The target is acyl carrier protein from Falseniella ignava, a small, acidic protein.

Target sequence: MNENSETYTVVRDMIVERFGVEEEKVAPSMTFDDLGADSLDVVELVMDIEDRFDIQFDDDRIGELNNIADAIDYIEELKGA

The site is mostly helical. Target Leu40, Val43 and Met47 form a hydrophobic patch, accompanied by the carboxylates of Glu17, Asp41, Glu44, Asp48, Glu50, Asp51, Asp54 and Asp59.

The binder is an antibody Fv with a heavy and a light chain, each numbered sequentially. All structures and outcomes here are predictions, and none has been tested by experiment.

Starting design: VH: QVQLVQSGAEVKKPGSSVKVSCKASGGTLKYGRVSWVRQAPGQGLEWMGWISFDYGRTNYAQKFQGRVIITADESSNTAYMELNSLKSEDTAVYYCAKGGTRRSGGRYTFGPRYLAIWGQGTMVTVSS VL: DIVLTQTPLSLPVSLGDQASISCRSSQSGSELRARFLRHWYLQKPGQSPKLLIYKVSNKTSGVPDRFSGSGSGTDFTLKISRVEAEDLGVYFCSQYQSSRGHTFGAGTKLELK

A model of the two together, with the target as the first chain:
């Protein structure tokens, strides 16, 4: 996962805005628990991502996302499809 | 909180165009979306499209594709909706509406997928 | 595309009555997402629509306790336990869908008998 990627930058900014964390503290290995996000927060974040990138996550894959890197990798997978 | 104020009523002839403005005060339109929704006299609500200020991304309802242009000017905190090739059935009240208001502590008060704040509406009458 | 079928279209009541308005989505879709996408708006006479309930069951600030929302499957419902005069108007259900935007039901006019 590339921290300088366009996808990472967009998702990081979404996380900063939604959760109020400092940009410098957001990292690919950061878990959604680290953000204080519950499962409903993750679903809403996913829907924000889907709208931004014009993609659709499989519901089964949402539950498999543990950290920001997982989300970025899946976004890139869906963009390439 | 954010308030949306729209431009005044307009009377137009068939075949012309109208451009309605929607200015925000008490907050920025920079984040989130502004939607346009219309309501013909005595009728229900019909979503026309939205714009996301961050990226200038638009999404138009299929019915209006090719006739509607939604734009935004971040510096004036204003969104616009232009409807071209007007017909008498375009007579309606046109609303701008938004969600995506930031909560204390960084979480959204209202998300981008529902319309928490509405303008006062702009009556557009199309008559020959 | 999504069609929202709203029933009834007209709901005459006496003040103090219980009222129930139903909305059925043509999209059977994801149960995980459905409650984040479905909302209710109230338009009082001469006013702009206002968000009343978002995400099926969350009341907007200032909405009285007599209002409640619920949903299951393709159906979601708005209930008013005891109708007051200020509740009169047209209620619209809505559903959001990525790439399709917002869809509204035809509206239910809550009016005095």
């Amino acid at each position: 996962m590339n921290e300088n990627s366009e996808t990472y930058t967009v998702v990081r900014d979404m996380i900063v805005e939604r959760f109020g964390v400092e940009e410098e503290k957001v990292a690919p290995s950061m878990t959604f628990d680290d953000l204080g996000a519950d499962s409903l927060d993750v679903v809403e974040l996913v829907m924000d991502i889907e709208d931004r990138f014009d993609i659709q996550f499989d519901d089964d894959r949402i539950g498999e996302l543990n950290n920001i890197a997982d989300a970025i990798d899946y976004i890139e997978e869906l963009k390439g499809a | 909180q954010v308030q949306l104020v729209q431009s005044g009523a307009e009377v137009k002839k068939p075949g012309s165009s109208v451009k309605v403005s929607c200015k925000a005060s008490g907050g920025t339109l920079k984040y989130g979306r502004v939607s346009w929704v219309r309501q013909a006299p005595g009728q229900g609500l019909e979503w026309m499209g939205w714009i996301s200020f961050d990226y200038g991304r638009t999404n138009y309802a299929q019915k209006f594709q090719g006739r509607v242009i939604i734009t935004a000017d971040e510096s004036s905190n204003t969104a616009y909706m232009e409807l071209n090739s007007l017909k008498s059935e375009d007579t309606a009240v046109y609303y701008c509406a938004k969600g995506g208001t930031r909560r204390s502590g960084g979480r959204y008060t209202f998300g981008p997928r529902y319309l928490a704040i509405w303008g006062q509406g702009t009556m557009v009458t199309v008559s020959s | 595309d999504i069609v929202l079928t709203q029933t009834p279209l007209s709901l005459p009541v006496s003040l103090g009555d219980q009222a129930s308005i139903s909305c059925r989505s043509s999209q059977s879709g994801s149960e995980l997402r459905a409650r984040f996408l479905r909302h209710w708006y109230l338009q009082k006479p001469g006013q702009s629509p206002k968000l009343l309930i978002y995400k099926v069951s969350n009341k907007t600030s200032g909405v009285p306790d007599r209002f409640s929302g619920s949903g299951s499957g393709t159906d979601f419902t708005l209930k008013i336990s005891r109708v007051e005069a200020e509740d009169l108007g047209v209620y619209f259900c809505s559903q959001y869908q990525s790439s399709r935007g917002h869809t509204f039901g035809a509206g239910t006019k809550l009016e005095l008998k």

## Variant 1: heavy p.Gly106Tyr

Heavy Gly106, in CDR-H3, only grazes target Glu17 through Gly20. With tyrosine the design ranks higher and becomes the incumbent. The ring lies against target Glu17 and the pose shifts: heavy Arg33, Tyr55 and Arg107 gain hydrogen bonds, while Arg107 loses its salt bridge to target Asp41. The benefit may come from this rearrangement as much as from the ring.

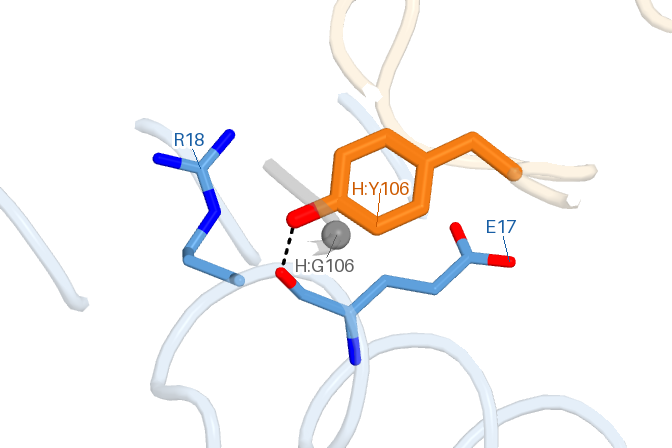
Heavy p.Gly106Tyr, with the old residue in gray, the new in orange, and target Glu17 and Arg18 in blue. The close-ups each come from a single predicted structure, whose polar contacts are dashed; the discussion ignores those that don't recur across predictions.

## Variant 2: light p.Phe36Leu

In CDR-L1, light Phe36 covers target Leu40, Val43, Glu44 and Met47. The modelled interface improves, and the mutation is carried forward. Leucine touches the same residues, but the pose moves again, bringing heavy Trp50 against target Asp51 and heavy Arg57 against target Arg52, while heavy Tyr106 loses its packing. The smaller side chain probably lets the helix settle differently against the Fv.

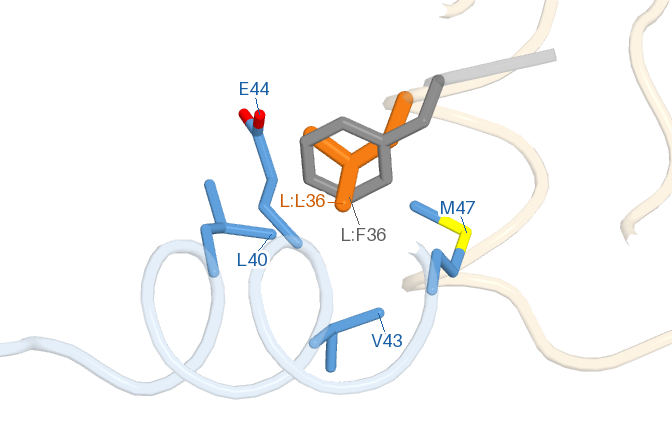
Light p.Phe36Leu beside target Leu40, Val43, Glu44 and Met47.

## Variant 3: heavy p.Arg107Ser

Heavy Arg107 makes only glancing contact with target Arg18 in the incumbent. The serine variant ranks lower and is dropped. Although serine hydrogen-bonds to target Glu17, heavy Arg113 loses its salt bridge to target Glu44, and light Arg33 its bond to the target Phe57 backbone. These losses may outweigh the new bond.

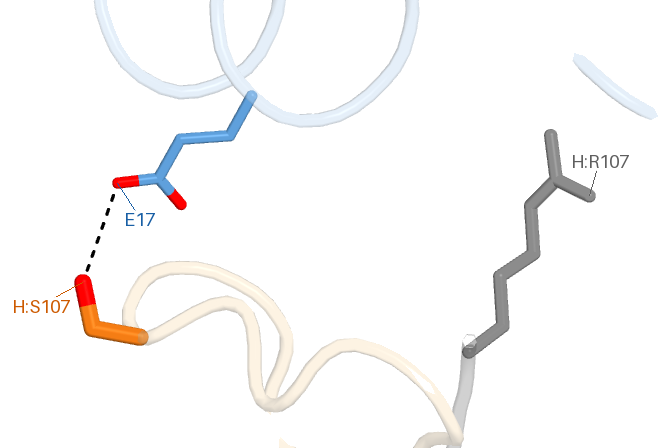
Heavy p.Arg107Ser with target Glu17.

## Variant 4: heavy p.Arg113Tyr

Heavy Arg113, in CDR-H3, forms salt bridges with target Glu44 and Asp48, rests on Met47 and lies near the like-charged Arg18. The modelled interface deteriorates sharply, so the incumbent stays. Tyrosine keeps the Met47 contact and hydrogen-bonds to Asp48. The salt bridges are gone, but the cause could well be a rigid, bulky ring that fits poorly where a flexible chain lay.

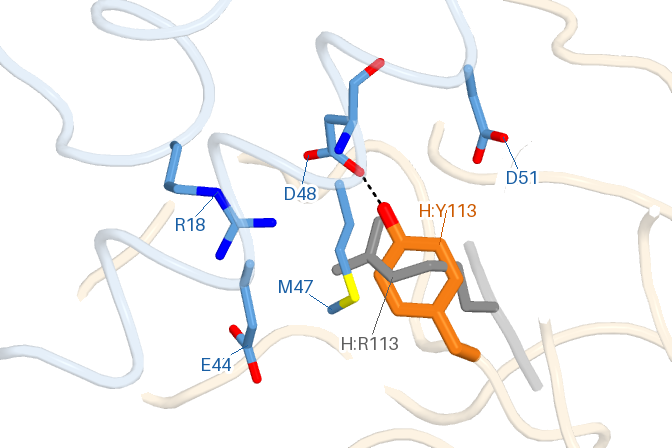
Heavy p.Arg113Tyr among target Arg18, Glu44, Met47, Asp48 and Asp51.

## Variant 5: light p.Arg33Asn

From CDR-L1, light Arg33 pairs with target Glu50 and Asp59 and hydrogen-bonds to the Phe57 backbone. Asparagine is expected to reduce affinity greatly and is not kept. The variant cannot be placed reliably on the target. A short, neutral amide presumably cannot span the two carboxylates or offset their charge.

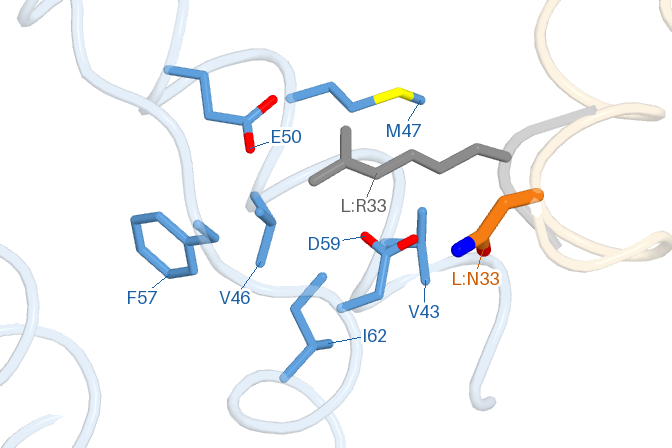
Light p.Arg33Asn overlaid on the earlier pose, near target Glu50, Phe57 and Asp59.

## Variant 6: heavy p.Arg107Ala

This mutation trims heavy Arg107, which brushes target Arg18, to a methyl group. The design ranks lower, and arginine stays. Alanine scarcely reaches target Glu17, and the salt bridge from heavy Arg113 to target Glu44 disappears, as it does with serine. Arginine may help indirectly, through loop shape or attraction to the acidic surface.

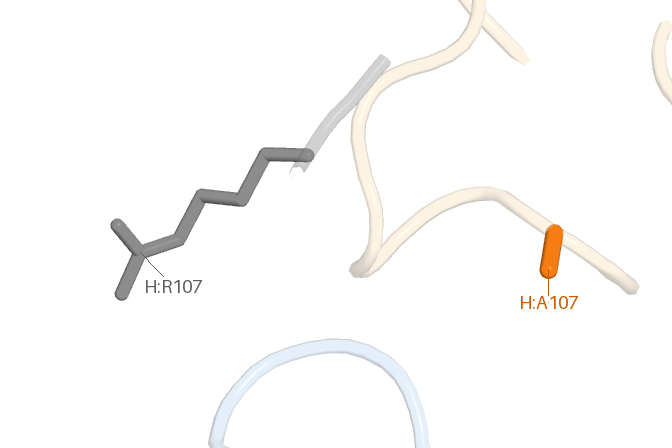
Heavy p.Arg107Ala, with no target residue near enough to draw.

## Variant 7: light p.Arg33Leu

Leucine replaces light Arg33, the partner of target Glu50, Phe57 and Asp59. The variant ranks far lower and is set aside. No dependable pose emerges, so new contacts cannot be read. A hydrocarbon offers these acids neither charge nor hydrogen bonds, which likely explains the result.

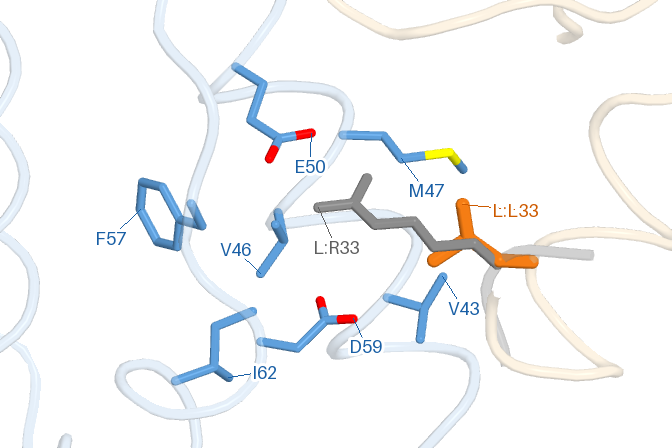
Light p.Arg33Leu with target Val43, Met47, Glu50, Phe57 and Asp59.

## Variant 8: heavy p.Phe110Ser

Heavy Phe110, in CDR-H3, has no consistent contact with the target. With serine the modelled interface deteriorates, and the incumbent holds. The new residue's backbone hydrogen-bonds to target Asp48, but heavy Trp50 and Tyr55 lose their packing on target Asp51 and Arg52, respectively. Phenylalanine may support a loop shape that keeps CDR-H2 seated.

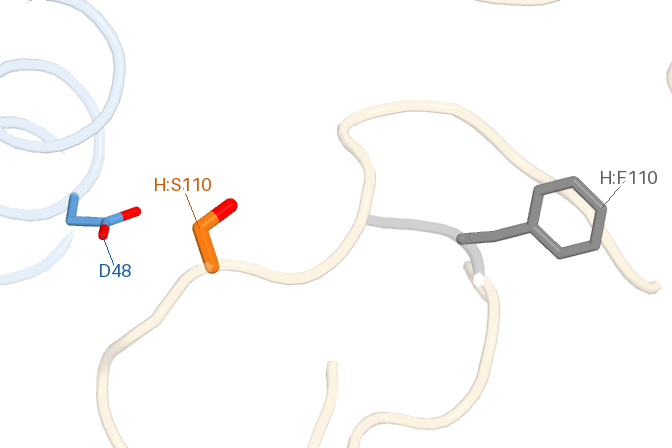
Heavy p.Phe110Ser next to target Asp48.

## Variant 9: light p.Ser98Tyr

Light Ser98, in CDR-L3, sits against target Glu50 and hydrogen-bonds to it. Tyrosine is expected to reduce affinity and is discarded. Its ring lies on target Asp54 and Gln56 instead, while heavy Trp50 and light Ser99 lose contacts with target Asp51. The larger residue seems unable to put its hydroxyl where serine does.

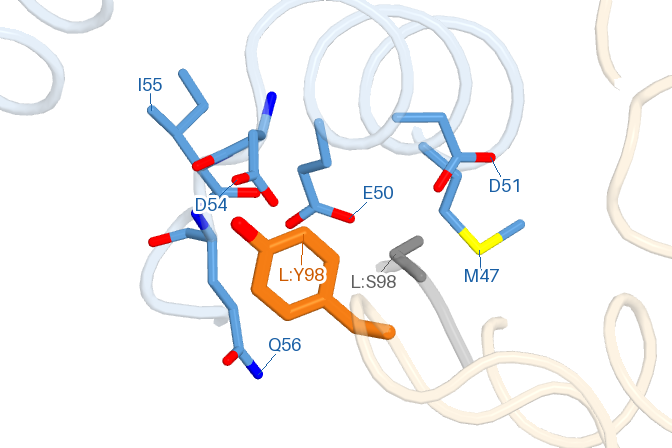
Light p.Ser98Tyr near target Glu50, Asp51, Asp54 and Gln56.

## Variant 10: heavy p.Tyr108Ala

Heavy Tyr108 just skims target Arg18. The alanine variant ranks about level with the incumbent, which is retained. Alanine makes no lasting target contact, suggesting that the ring contributes little in this pose.

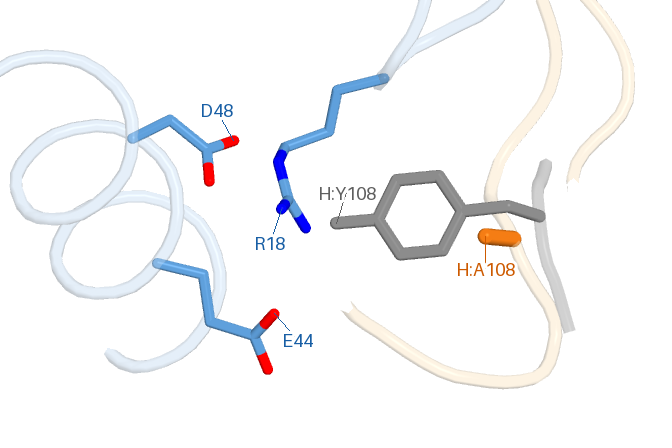
Heavy p.Tyr108Ala with target Arg18, Glu44 and Asp48.

## Variant 11: heavy p.Trp50Tyr

In CDR-H2, heavy Trp50 leans on target Asp51. The modelled interface deteriorates, so tryptophan remains. Tyrosine has no stable contact with the target, probably because its smaller ring does not fill the space that the indole occupies.

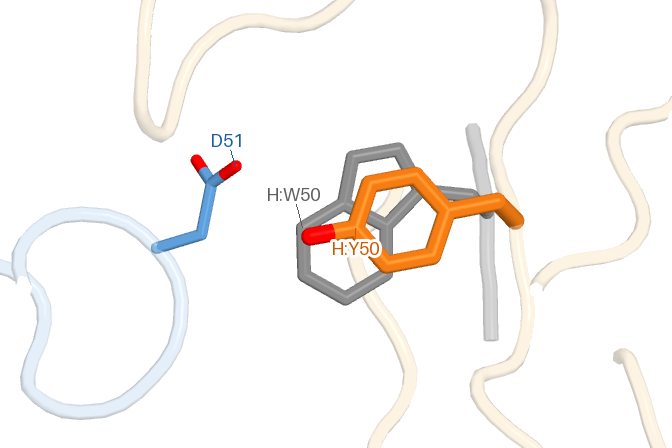
Heavy p.Trp50Tyr beside target Asp51.

## Variant 12: light p.Arg33Tyr

An aromatic ring takes the place of light Arg33, which links target Glu50, Asp59 and the Phe57 backbone. This design ranks far lower and is not pursued. Tyrosine settles on target Val43 and Met47, and light Ser30 also loses its bond to target Asp59. Hydrophobic packing apparently cannot replace the charged network.

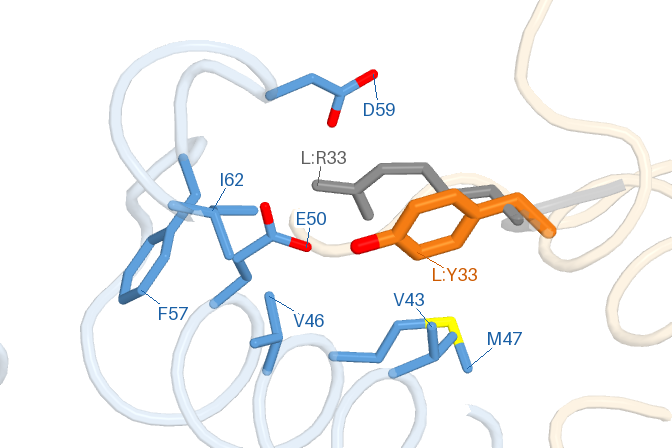
Light p.Arg33Tyr among target Val43, Met47, Glu50, Phe57 and Asp59.

## Variant 13: heavy p.Arg57Asn

Heavy Arg57, in CDR-H2, lies against target Arg52 and hydrogen-bonds to its backbone. Predicted affinity is essentially unchanged, and the incumbent stands. Asparagine bonds to the backbone of neighbouring target Asp51, so one backbone contact seems to substitute for another.

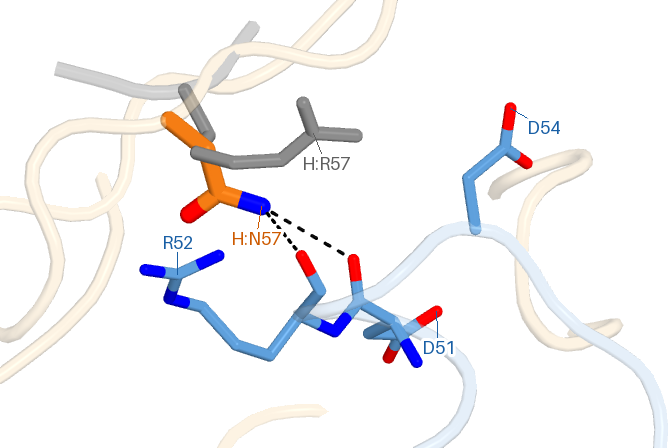
Heavy p.Arg57Asn with target Asp51, Arg52 and Asp54.

## Variant 14: light p.Ser98Gly

Glycine removes the light Ser98 side chain that meets target Glu50. The variant ranks lower, leaving serine in place. Glycine has no persistent target contact, and heavy Trp50, heavy Arg57 and light Ser99 lose the same contacts as with tyrosine. Together, the two substitutions suggest that a small hydroxyl holds this region in register.

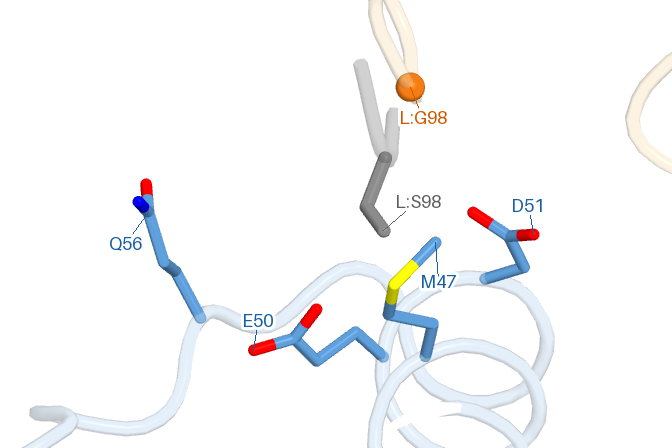
Light p.Ser98Gly near target Met47, Glu50, Asp51 and Gln56.

## Variant 15: light p.Arg33Met

Methionine puts a long, uncharged chain where light Arg33 engages target Glu50, Phe57 and Asp59. The modelled interface deteriorates severely, and the mutation is dropped. Methionine rests on target Val43 and makes none of the polar contacts. Length and flexibility appear insufficient without the guanidinium group.

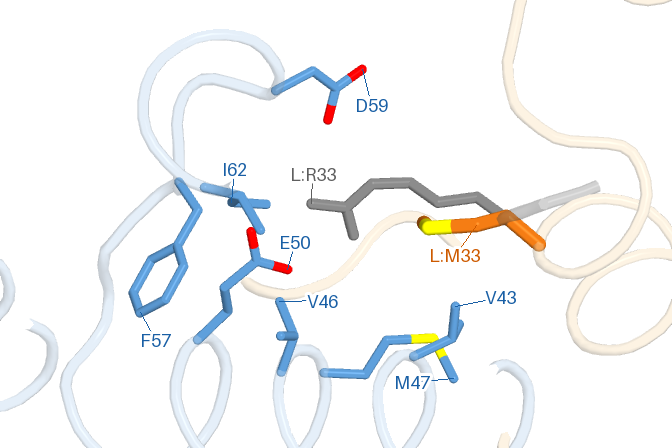
Light p.Arg33Met with target Val43, Glu50, Phe57 and Asp59.

## Variant 16: light p.Leu37Thr

Light Leu37, in CDR-L1, touches target Met47. Threonine is expected to enhance affinity, and this variant becomes the incumbent. The Met47 contact persists, while light Ser30 loses a hydrogen bond to target Asp59. A smaller residue may ease the fit, but the contacts do not explain the gain.

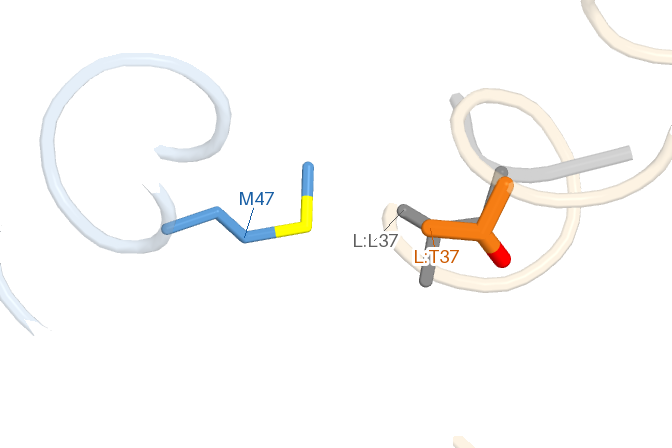
Light p.Leu37Thr against target Met47.

## Variant 17: heavy p.Arg113Leu

In the new incumbent, heavy Arg113 still pairs with target Glu44 and Asp48, touches Met47 and sits near Arg18. Leucine ranks about the same and is not adopted. It packs against target Glu44 and Met47. That packing, with relief of the repulsion from target Arg18, may offset the missing salt bridges, which points to shape as tyrosine's problem here.

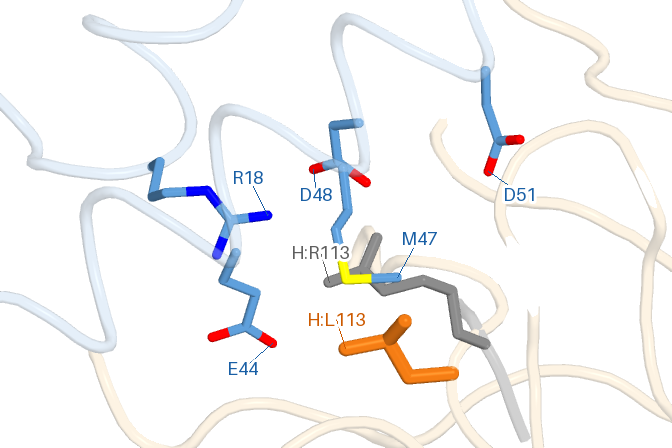
Heavy p.Arg113Leu among target Arg18, Glu44, Met47, Asp48 and Asp51.

## The resulting design

The best design is variant 16, which carries heavy p.Gly106Tyr with light p.Phe36Leu + p.Leu37Thr. It ranks far higher than the start, and its interface is predicted with confidence.

Final design: VH: QVQLVQSGAEVKKPGSSVKVSCKASGGTLKYGRVSWVRQAPGQGLEWMGWISFDYGRTNYAQKFQGRVIITADESSNTAYMELNSLKSEDTAVYYCAKGGTRRSGYRYTFGPRYLAIWGQGTMVTVSS VL: DIVLTQTPLSLPVSLGDQASISCRSSQSGSELRARLTRHWYLQKPGQSPKLLIYKVSNKTSGVPDRFSGSGSGTDFTLKISRVEAEDLGVYFCSQYQSSRGHTFGAGTKLELK

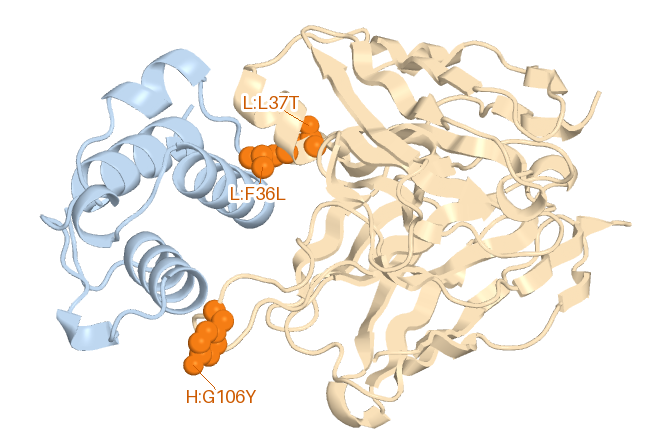
The final complex, with the target in pale blue, the binder in pale orange and the mutated side chains as orange spheres.

## What this target wants

The predictions favor a binder that covers the hydrophobic patch with compact side chains and meets the surrounding acids with positive charges and hydrogen-bond donors. The clearest requirement is light Arg33, spanning target Glu50 and Asp59. Over the patch, light Leu36 and Thr37 are preferred to the larger starting residues. Light Ser98 suits target Glu50, and heavy Trp50 suits target Asp51. Heavy Arg33 and light Tyr96 also engage target Asp51, and light Lys55 pairs with target Glu44, though no variant tests them.

In heavy CDR-H3, the models favor tyrosine over glycine at 106, along with Arg107 and Phe110, whose value is not obvious from direct contacts alone. Heavy position 113 accepts arginine or leucine, heavy 108 tolerates alanine, and heavy 57 tolerates asparagine.

The predictions argue against neutral replacements for light Arg33, tyrosine at heavy 113 or 50, small residues at heavy 107 or 110, and either enlarging or removing the side chain of light Ser98.